# Side-chain replacements in a minibinder against HupG

The target is the hydrogenase expression/formation protein HupG from Nitrobacteraceae.

Target sequence: MEFQVGKHDLTRHGLNEVDAATVDHFLGAADEAGAIAVLLSAGDPNRFPEATDVAVVLPELIAAFGGRLRGAVIARGDESALGQRFGVRVQPTLIFVAKGETLGLIAKIQDWSVYVDRITKLIDRPRGQSAAVAVTIVPQHRTQGVEL

Starting binder: MSFEERLKEFEKEFKKLKPNSPDDNDPYYELFFEFMSKIESPEERQKFMEFFLKEMKKRHEEYRKRQ

All structures and outcomes here are a model's predictions, and none has been checked by experiment.

## Phe33Trp, Leu53Lys and Lys57Arg

In the binder's second helix, Phe33 touches target His8 and Val56. In its third, Leu53 rests against target Val57, Ile109, Trp112 and Tyr115, while Lys57 meets Ile109 and forms a salt bridge with Asp111. What is the predicted binding outcome of replacing all three?

A large reduction, with no reliable docking. Putting lysine's charge in a greasy patch may be costly, but no replacement is isolated here.

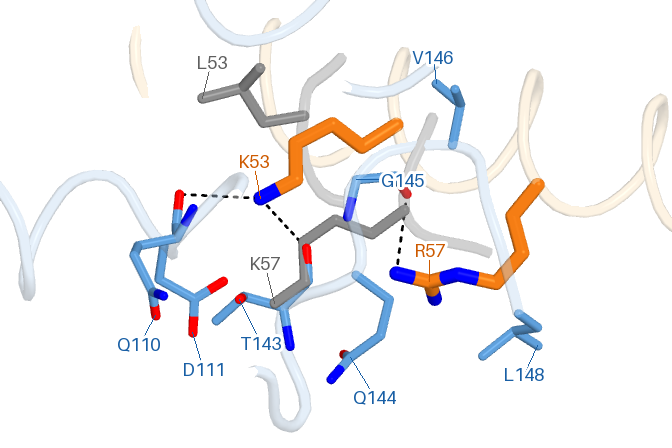
Binder Leu53Lys and Lys57Arg near target Gln110 and Asp111, with old side chains gray, new ones orange and target residues blue. These views use one predicted model apiece and draw its polar contacts as dashes; the text goes by what most predictions agree on, which may be fewer bonds.

## Arg64Ala

Near the binder's C-terminus, Arg64 forms a salt bridge with target Glu50. What does Arg64Ala do to predicted affinity?

It reduces it. Alanine makes no lasting contact, and binder Leu53 loses target Tyr115. Removing a positive charge beside an acidic patch may contribute.

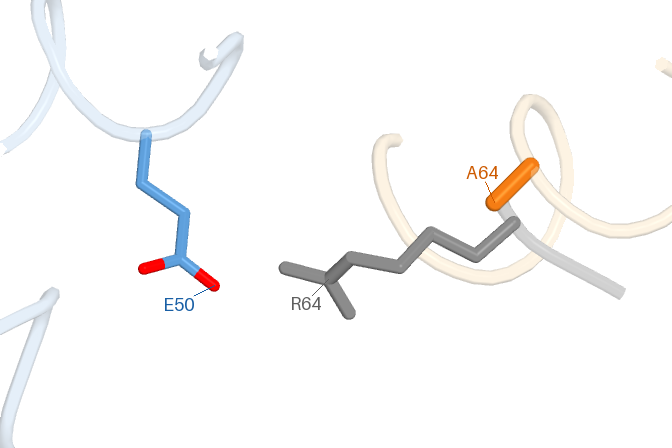
Binder Arg64Ala with target Glu50.

## Asn25His, Met49Trp and Lys57Asp

Binder Asn25 grazes target Pro49, Met49 lies against target Val57, Glu60 and Trp112, and Lys57 pairs with target Asp111. Is this mutant predicted to bind less or more avidly than the parent sequence?

Far less avidly, and the model cannot place it with confidence. Aspartate could repel Asp111 and tryptophan could crowd its site, though their effects are entangled.

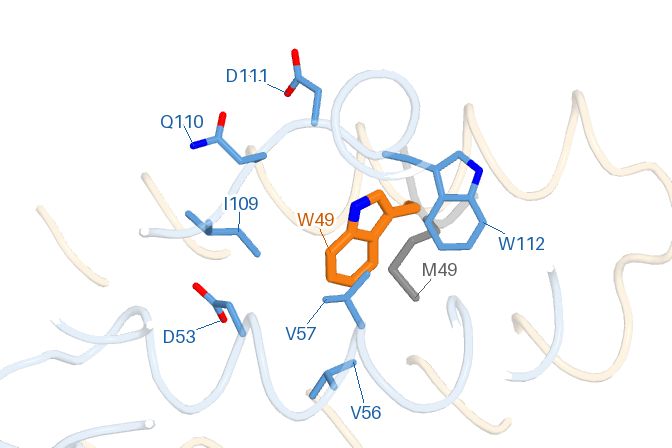
Binder Met49Trp with target Val56, Val57 and Trp112.

## Tyr29Arg

Binder Tyr29, in the second helix, sits against target Val5, Thr52, Asp53 and Val56, hydrogen bonding to Asp53's side chain and backbone. How does modelled binding respond to Tyr29Arg?

It weakens. Arginine keeps only Val56, although binder Asn25 and Phe52 gain contacts. A flexible, charged chain probably cannot match a flat ring with a well-placed hydroxyl.

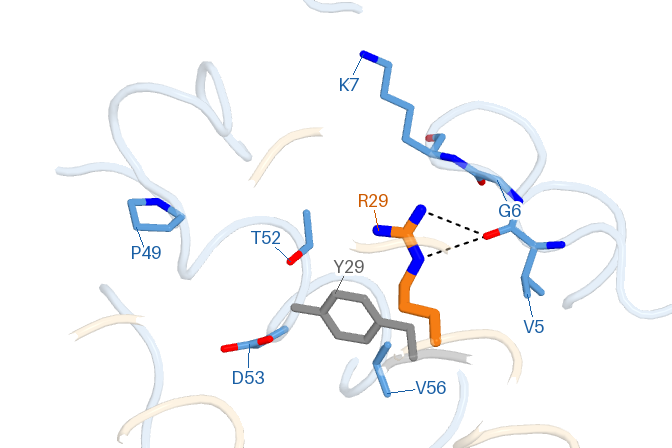
Binder Tyr29Arg with target Val5, Thr52, Asp53 and Val56.

## Met49Trp

Binder Met49, in the third helix, nestles among target Val57, Glu60 and Trp112. What does Met49Trp alone do to expected affinity?

It lowers it. Tryptophan adds target Val56, but the binder shifts, and its Phe33, Met36 and Leu53 lose target His8, Glu60 and Val57, respectively. The rigid ring seems too bulky here.

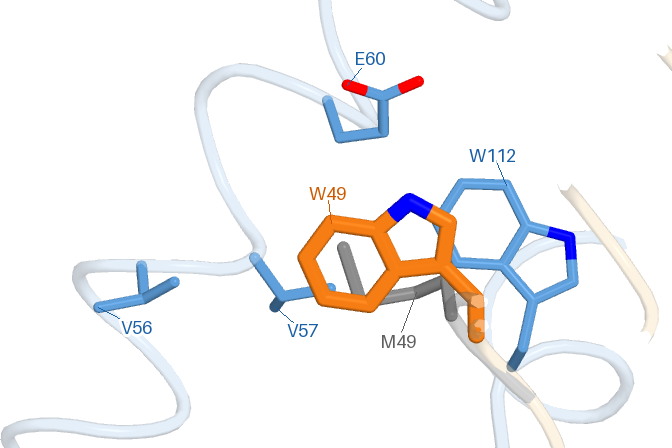
Binder Met49Trp with target Val56, Val57, Glu60 and Trp112.

## Glu50Phe

The binder's Glu50 leans on target Trp112. Should the Glu50Phe mutant bind less or more avidly, according to the model?

Much less avidly, with no dependable binding mode. Pairing two aromatic rings sounds attractive, but this position may need a polar tip. The earlier contact alone does not explain the drop.

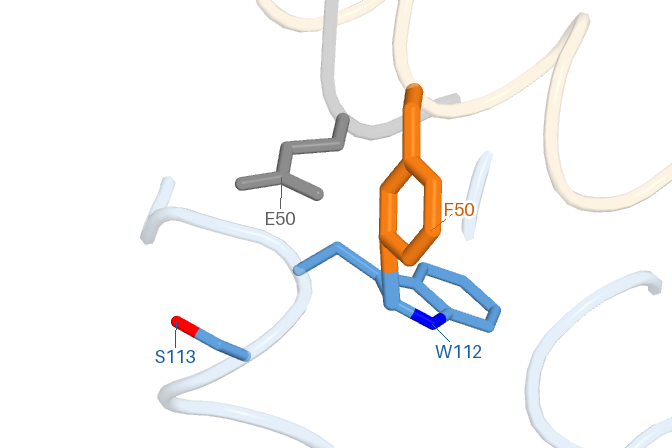
Binder Glu50Phe with target Trp112 and Ser113.

## Gln46Ser

One turn earlier, binder Gln46 also touches target Trp112. What is the computed outcome of Gln46Ser?

An improvement, and this mutant becomes the parent sequence. Serine still touches Trp112. Binder Glu30 and Phe33 gain target Gly6 and Leu10, while binder Met56 loses target Asp53. A smaller residue may let the helices settle differently, though the contacts offer no clear explanation.

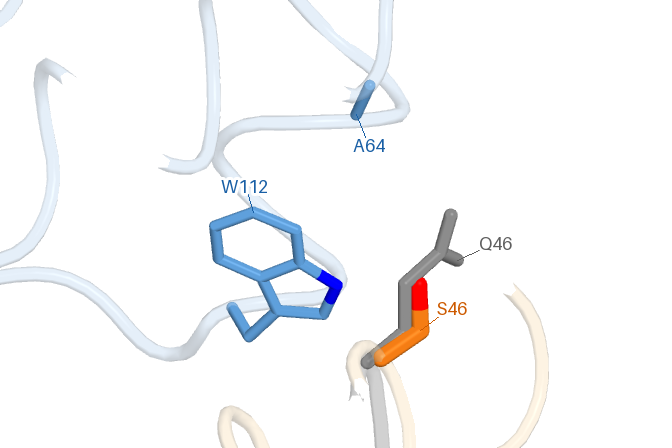
Binder Gln46Ser with target Ala64 and Trp112.

## Pro42Ile

Pro42, at the start of the binder's third helix, has no stable target contact. What does Pro42Ile do to predicted affinity?

It leaves it about the same, so proline stays. Isoleucine only brushes target Ala63 and Ala64, and binder Phe33 loses target Leu10. The position is probably too peripheral to matter much.

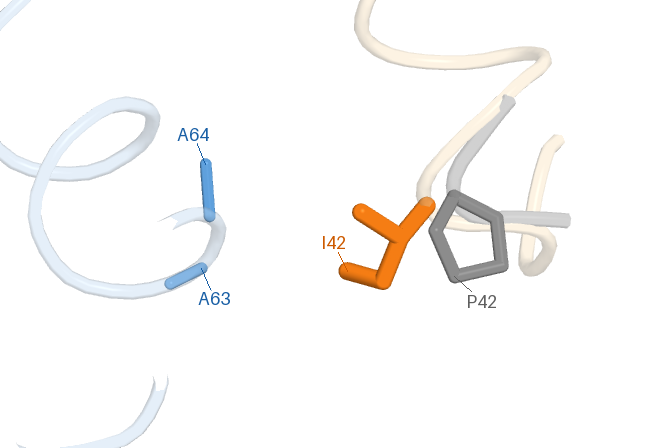
Binder Pro42Ile with target Ala63 and Ala64.

## Met49Arg

Binder Met49 touches target Glu60 as well as the hydrophobic Val57 and Trp112. Is Met49Arg expected to bind less or more avidly than the parent sequence?

Far less avidly, and no convincing complex emerges. Nearby Glu60 apparently cannot compensate for putting a charge against nonpolar groups.

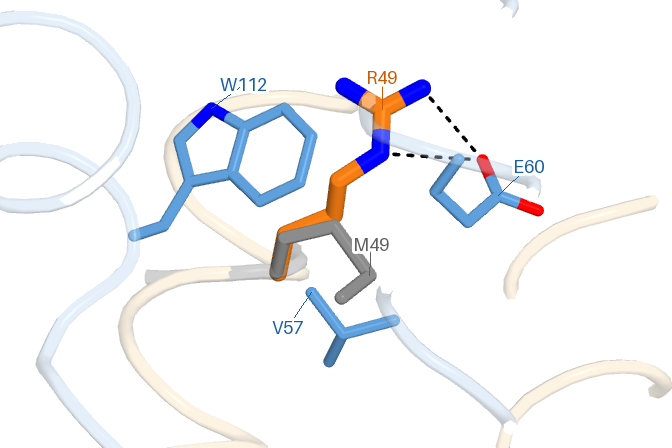
Binder Met49Arg with target Val57, Glu60 and Trp112.

## Leu53Thr

Binder Leu53 occupies the target patch around Val57, Ile109 and Trp112. What is the predicted outcome of Leu53Thr?

Stronger binding, and the replacement joins the parent sequence. Threonine lies against target Asp111 and Trp112 and hydrogen bonds to Trp112's backbone. Binder Glu50 gains a hydrogen bond to target Ser113, and binder Phe52 and Met56 pick up contacts, while Glu30 and Ser46 lose theirs. A small polar residue probably lets the helix engage the backbone here more closely.

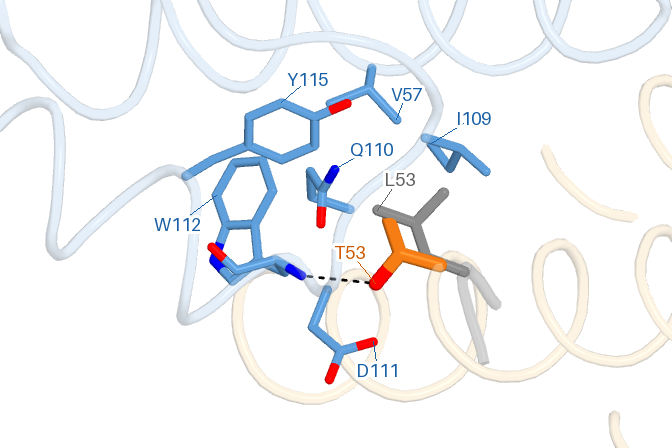
Binder Leu53Thr with target Val57, Ile109, Asp111 and Trp112.

## His60Tyr

Binder His60 touches target Pro49, Glu50 and Asp53, hydrogen bonding to the last. What does His60Tyr do to modelled affinity?

It changes little, and histidine stays. Tyrosine keeps Pro49 and Glu50 but loses Asp53, and binder Arg64's salt bridge disappears. A new hydrogen bond from binder Glu30 to target Lys7's backbone may offset these losses.

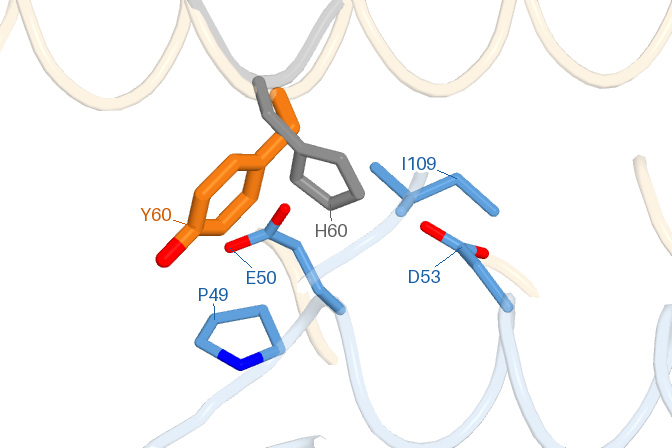
Binder His60Tyr with target Pro49, Glu50 and Asp53.

## Lys54Arg

Binder Lys54 forms a salt bridge with target Asp111. Is Lys54Arg predicted to bind less or more avidly?

About equally avidly, so lysine remains. Arginine scarcely reaches Asp111, but binder Glu50 no longer sits close to that like charge. The two effects may cancel.

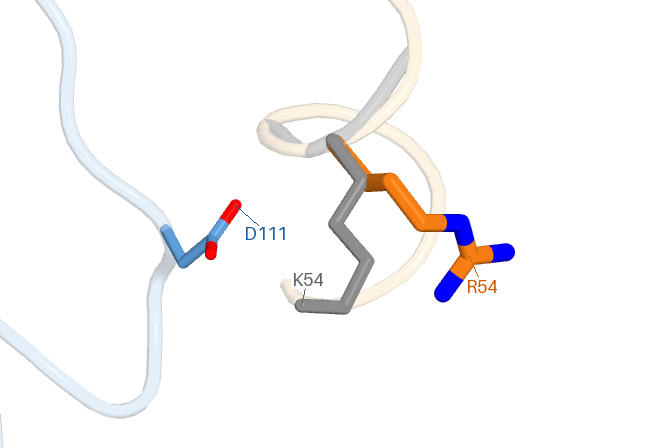
Binder Lys54Arg with target Asp111.

## Phe33Ser, Glu50Asp and Thr53Ser

Binder Phe33 covers target His8 and Val56, Glu50 hydrogen bonds to target Ser113, and Thr53 bonds to target Trp112's backbone. What is the computed outcome of shortening all three?

A large reduction. Ser53 keeps the backbone bond, but Ser33 loses its contacts, Asp50 only skims target Trp112 and Ser113, and binder Lys54's salt bridge breaks. Lost reach at positions 33 and 50 is a plausible cause, though neither replacement is tested alone.

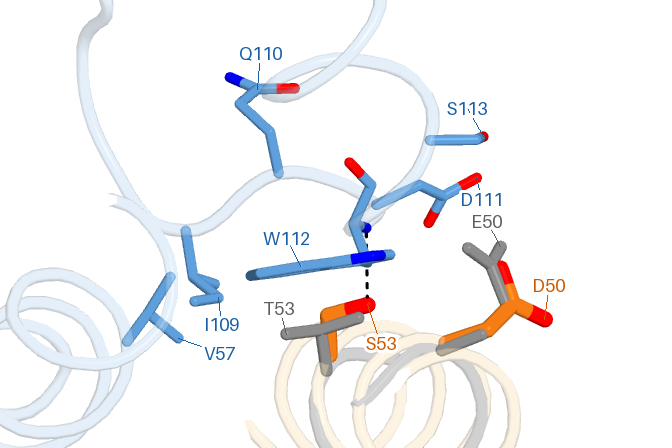
Binder Thr53Ser and Glu50Asp with target Asp111, Trp112 and Ser113.

## Tyr29Asp, Glu50Lys and Thr53Trp

Binder Tyr29, Glu50 and Thr53 hydrogen bond to target Asp53, Ser113 and Trp112, respectively. What do these replacements do to expected affinity?

They reduce it sharply, leaving the binder's placement uncertain. Aspartate could repel target Asp53, lysine cannot accept hydrogen bonds as glutamate does, and tryptophan may not fit. Any of these could contribute.

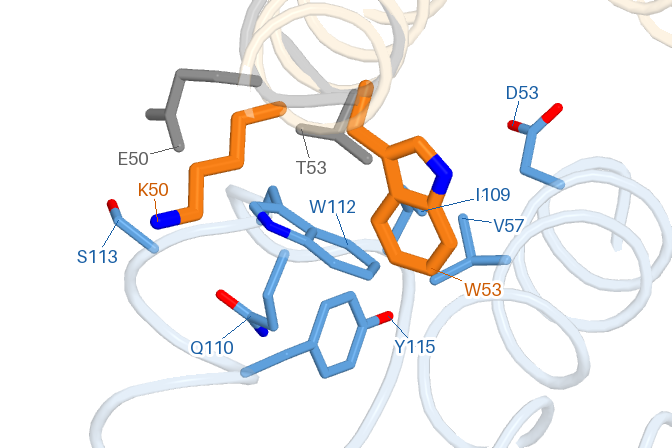
Binder Thr53Trp and Glu50Lys, overlaid on the parent's pose, with target Ile109, Trp112 and Ser113.

## Met36Leu, Lys57Arg and Arg64Lys

Binder Met36 touches target Glu60, Lys57 lies along target Ile109, Gln110 and Asp111, and Arg64 pairs with target Glu50. Is this mutant predicted to bind less or more avidly than the parent sequence?

More avidly, and all three replacements carry forward. Leu36 keeps Glu60, while Arg57 keeps the Asp111 salt bridge and adds a hydrogen bond to Ile109's backbone. Lys64 makes no lasting contact, so the salt bridge there is dispensable in this setting. Binder His60 switches its hydrogen bond from target Asp53 to Glu50. Arginine's extra bond may help, but the gain belongs to the set.

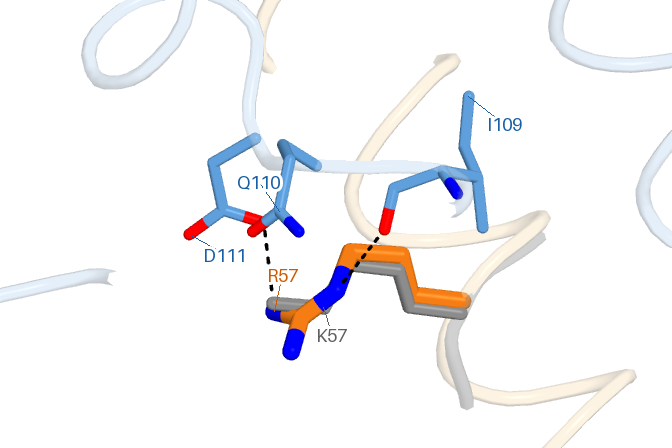
Binder Lys57Arg with target Ile109, Gln110 and Asp111.

## Tyr29Arg in the updated parent sequence

Binder Tyr29 still touches target Val5, Thr52 and Val56 and hydrogen bonds to Asp53. What is the modelled outcome of Tyr29Arg now?

A reduction. Arginine keeps Thr52 and Val56 but gives up Val5 and Asp53, again suggesting that tyrosine fits this surface better.

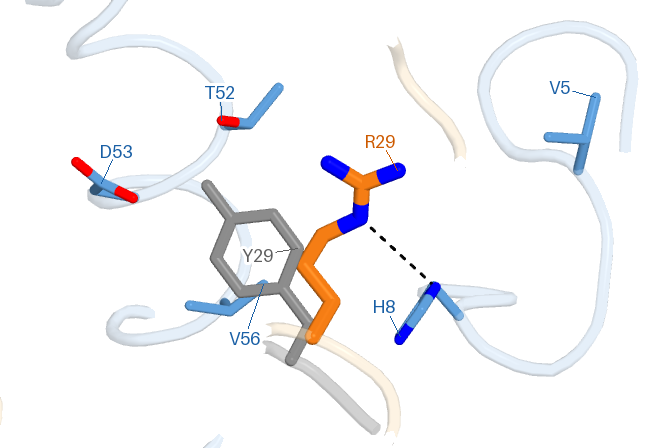
Binder Tyr29Arg with target Val5, Thr52, Asp53 and Val56.

## Pro42Ile in the updated parent sequence

Binder Pro42 remains clear of the target. What does Pro42Ile do to predicted affinity here?

It makes no real difference and is not kept. Isoleucine finds no steady partner either.

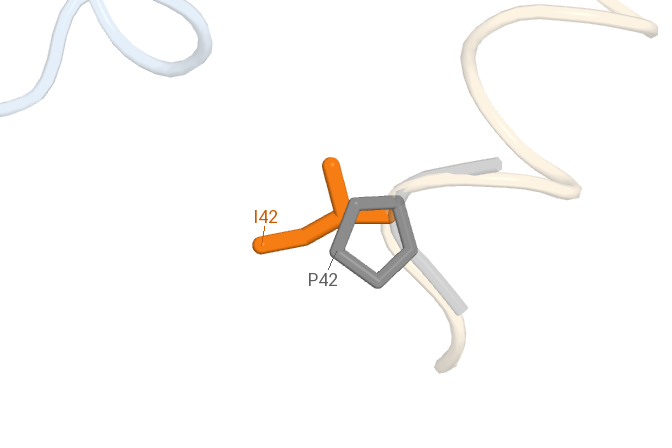
Binder Pro42Ile, with no target residue near enough to draw.

## Tyr29Arg, Pro42Ile and Tyr63Trp

Binder Tyr29 bonds to target Asp53, whereas Pro42 and Tyr63 have no lasting target contacts. Is this mutant expected to bind less or more avidly?

Far less avidly. Arg29 forms a salt bridge with target Asp53 and a hydrogen bond with Thr52, Trp63 reaches target Pro49, and Ile42 stays clear. However, binder Glu50 loses its hydrogen bonds to target Ser113. Tyr29Arg is unfavorable alone and probably contributes, but may not account for the whole drop.

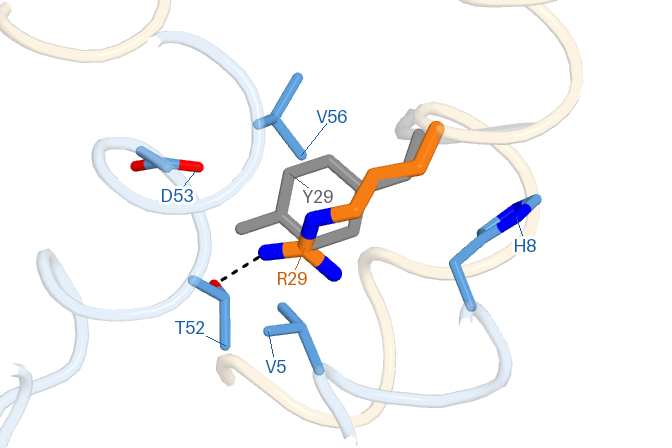
Binder Tyr29Arg with target Val5, Thr52, Asp53 and Val56.

## What HupG wants from a binder

The best design carries Met36Leu, Gln46Ser, Leu53Thr, Lys57Arg and Arg64Lys. It is predicted to bind far better than the starting binder, with a confidently modelled interface.

Final binder: MSFEERLKEFEKEFKKLKPNSPDDNDPYYELFFEFLSKIESPEERSKFMEFFTKEMRKRHEEYKKRQ

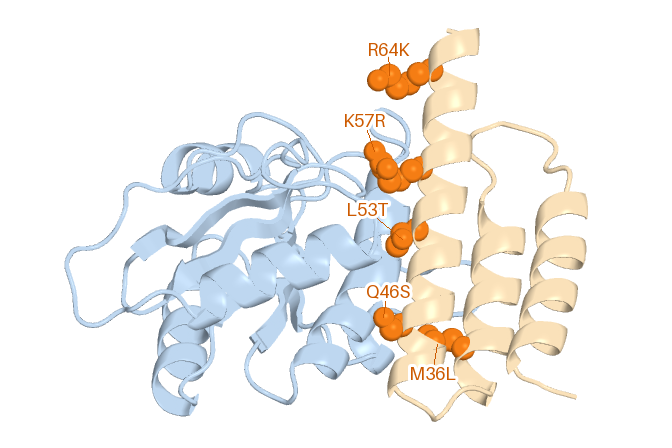
The final complex, with the target pale blue, the binder pale orange and the replaced side chains as orange spheres.

The predictions favor a nonpolar center over target Val56 and Val57, supplied by binder Phe32, Phe33, Met49 and Phe52. Position 49 does best with slender, uncharged methionine. Position 29 favors tyrosine, which both covers the surface and hydrogen bonds to target Asp53.

Along target Ile109 to Ser113, the model prefers polar side chains that reach the backbone: glutamate at binder position 50, threonine at 53 and arginine at 57, the last adopted as part of a set. Serine is favored over glutamine at 46. Binder Arg45, Lys54 and Arg57 complement the target's acidic Glu60 and Asp111, while binder positions 42, 54 and 60 tolerate the alternatives tried.

The predictions argue against tryptophan or arginine at binder position 49, arginine at 29, phenylalanine at 50 and alanine at 64, and against shortening positions 33, 50 and 53 together.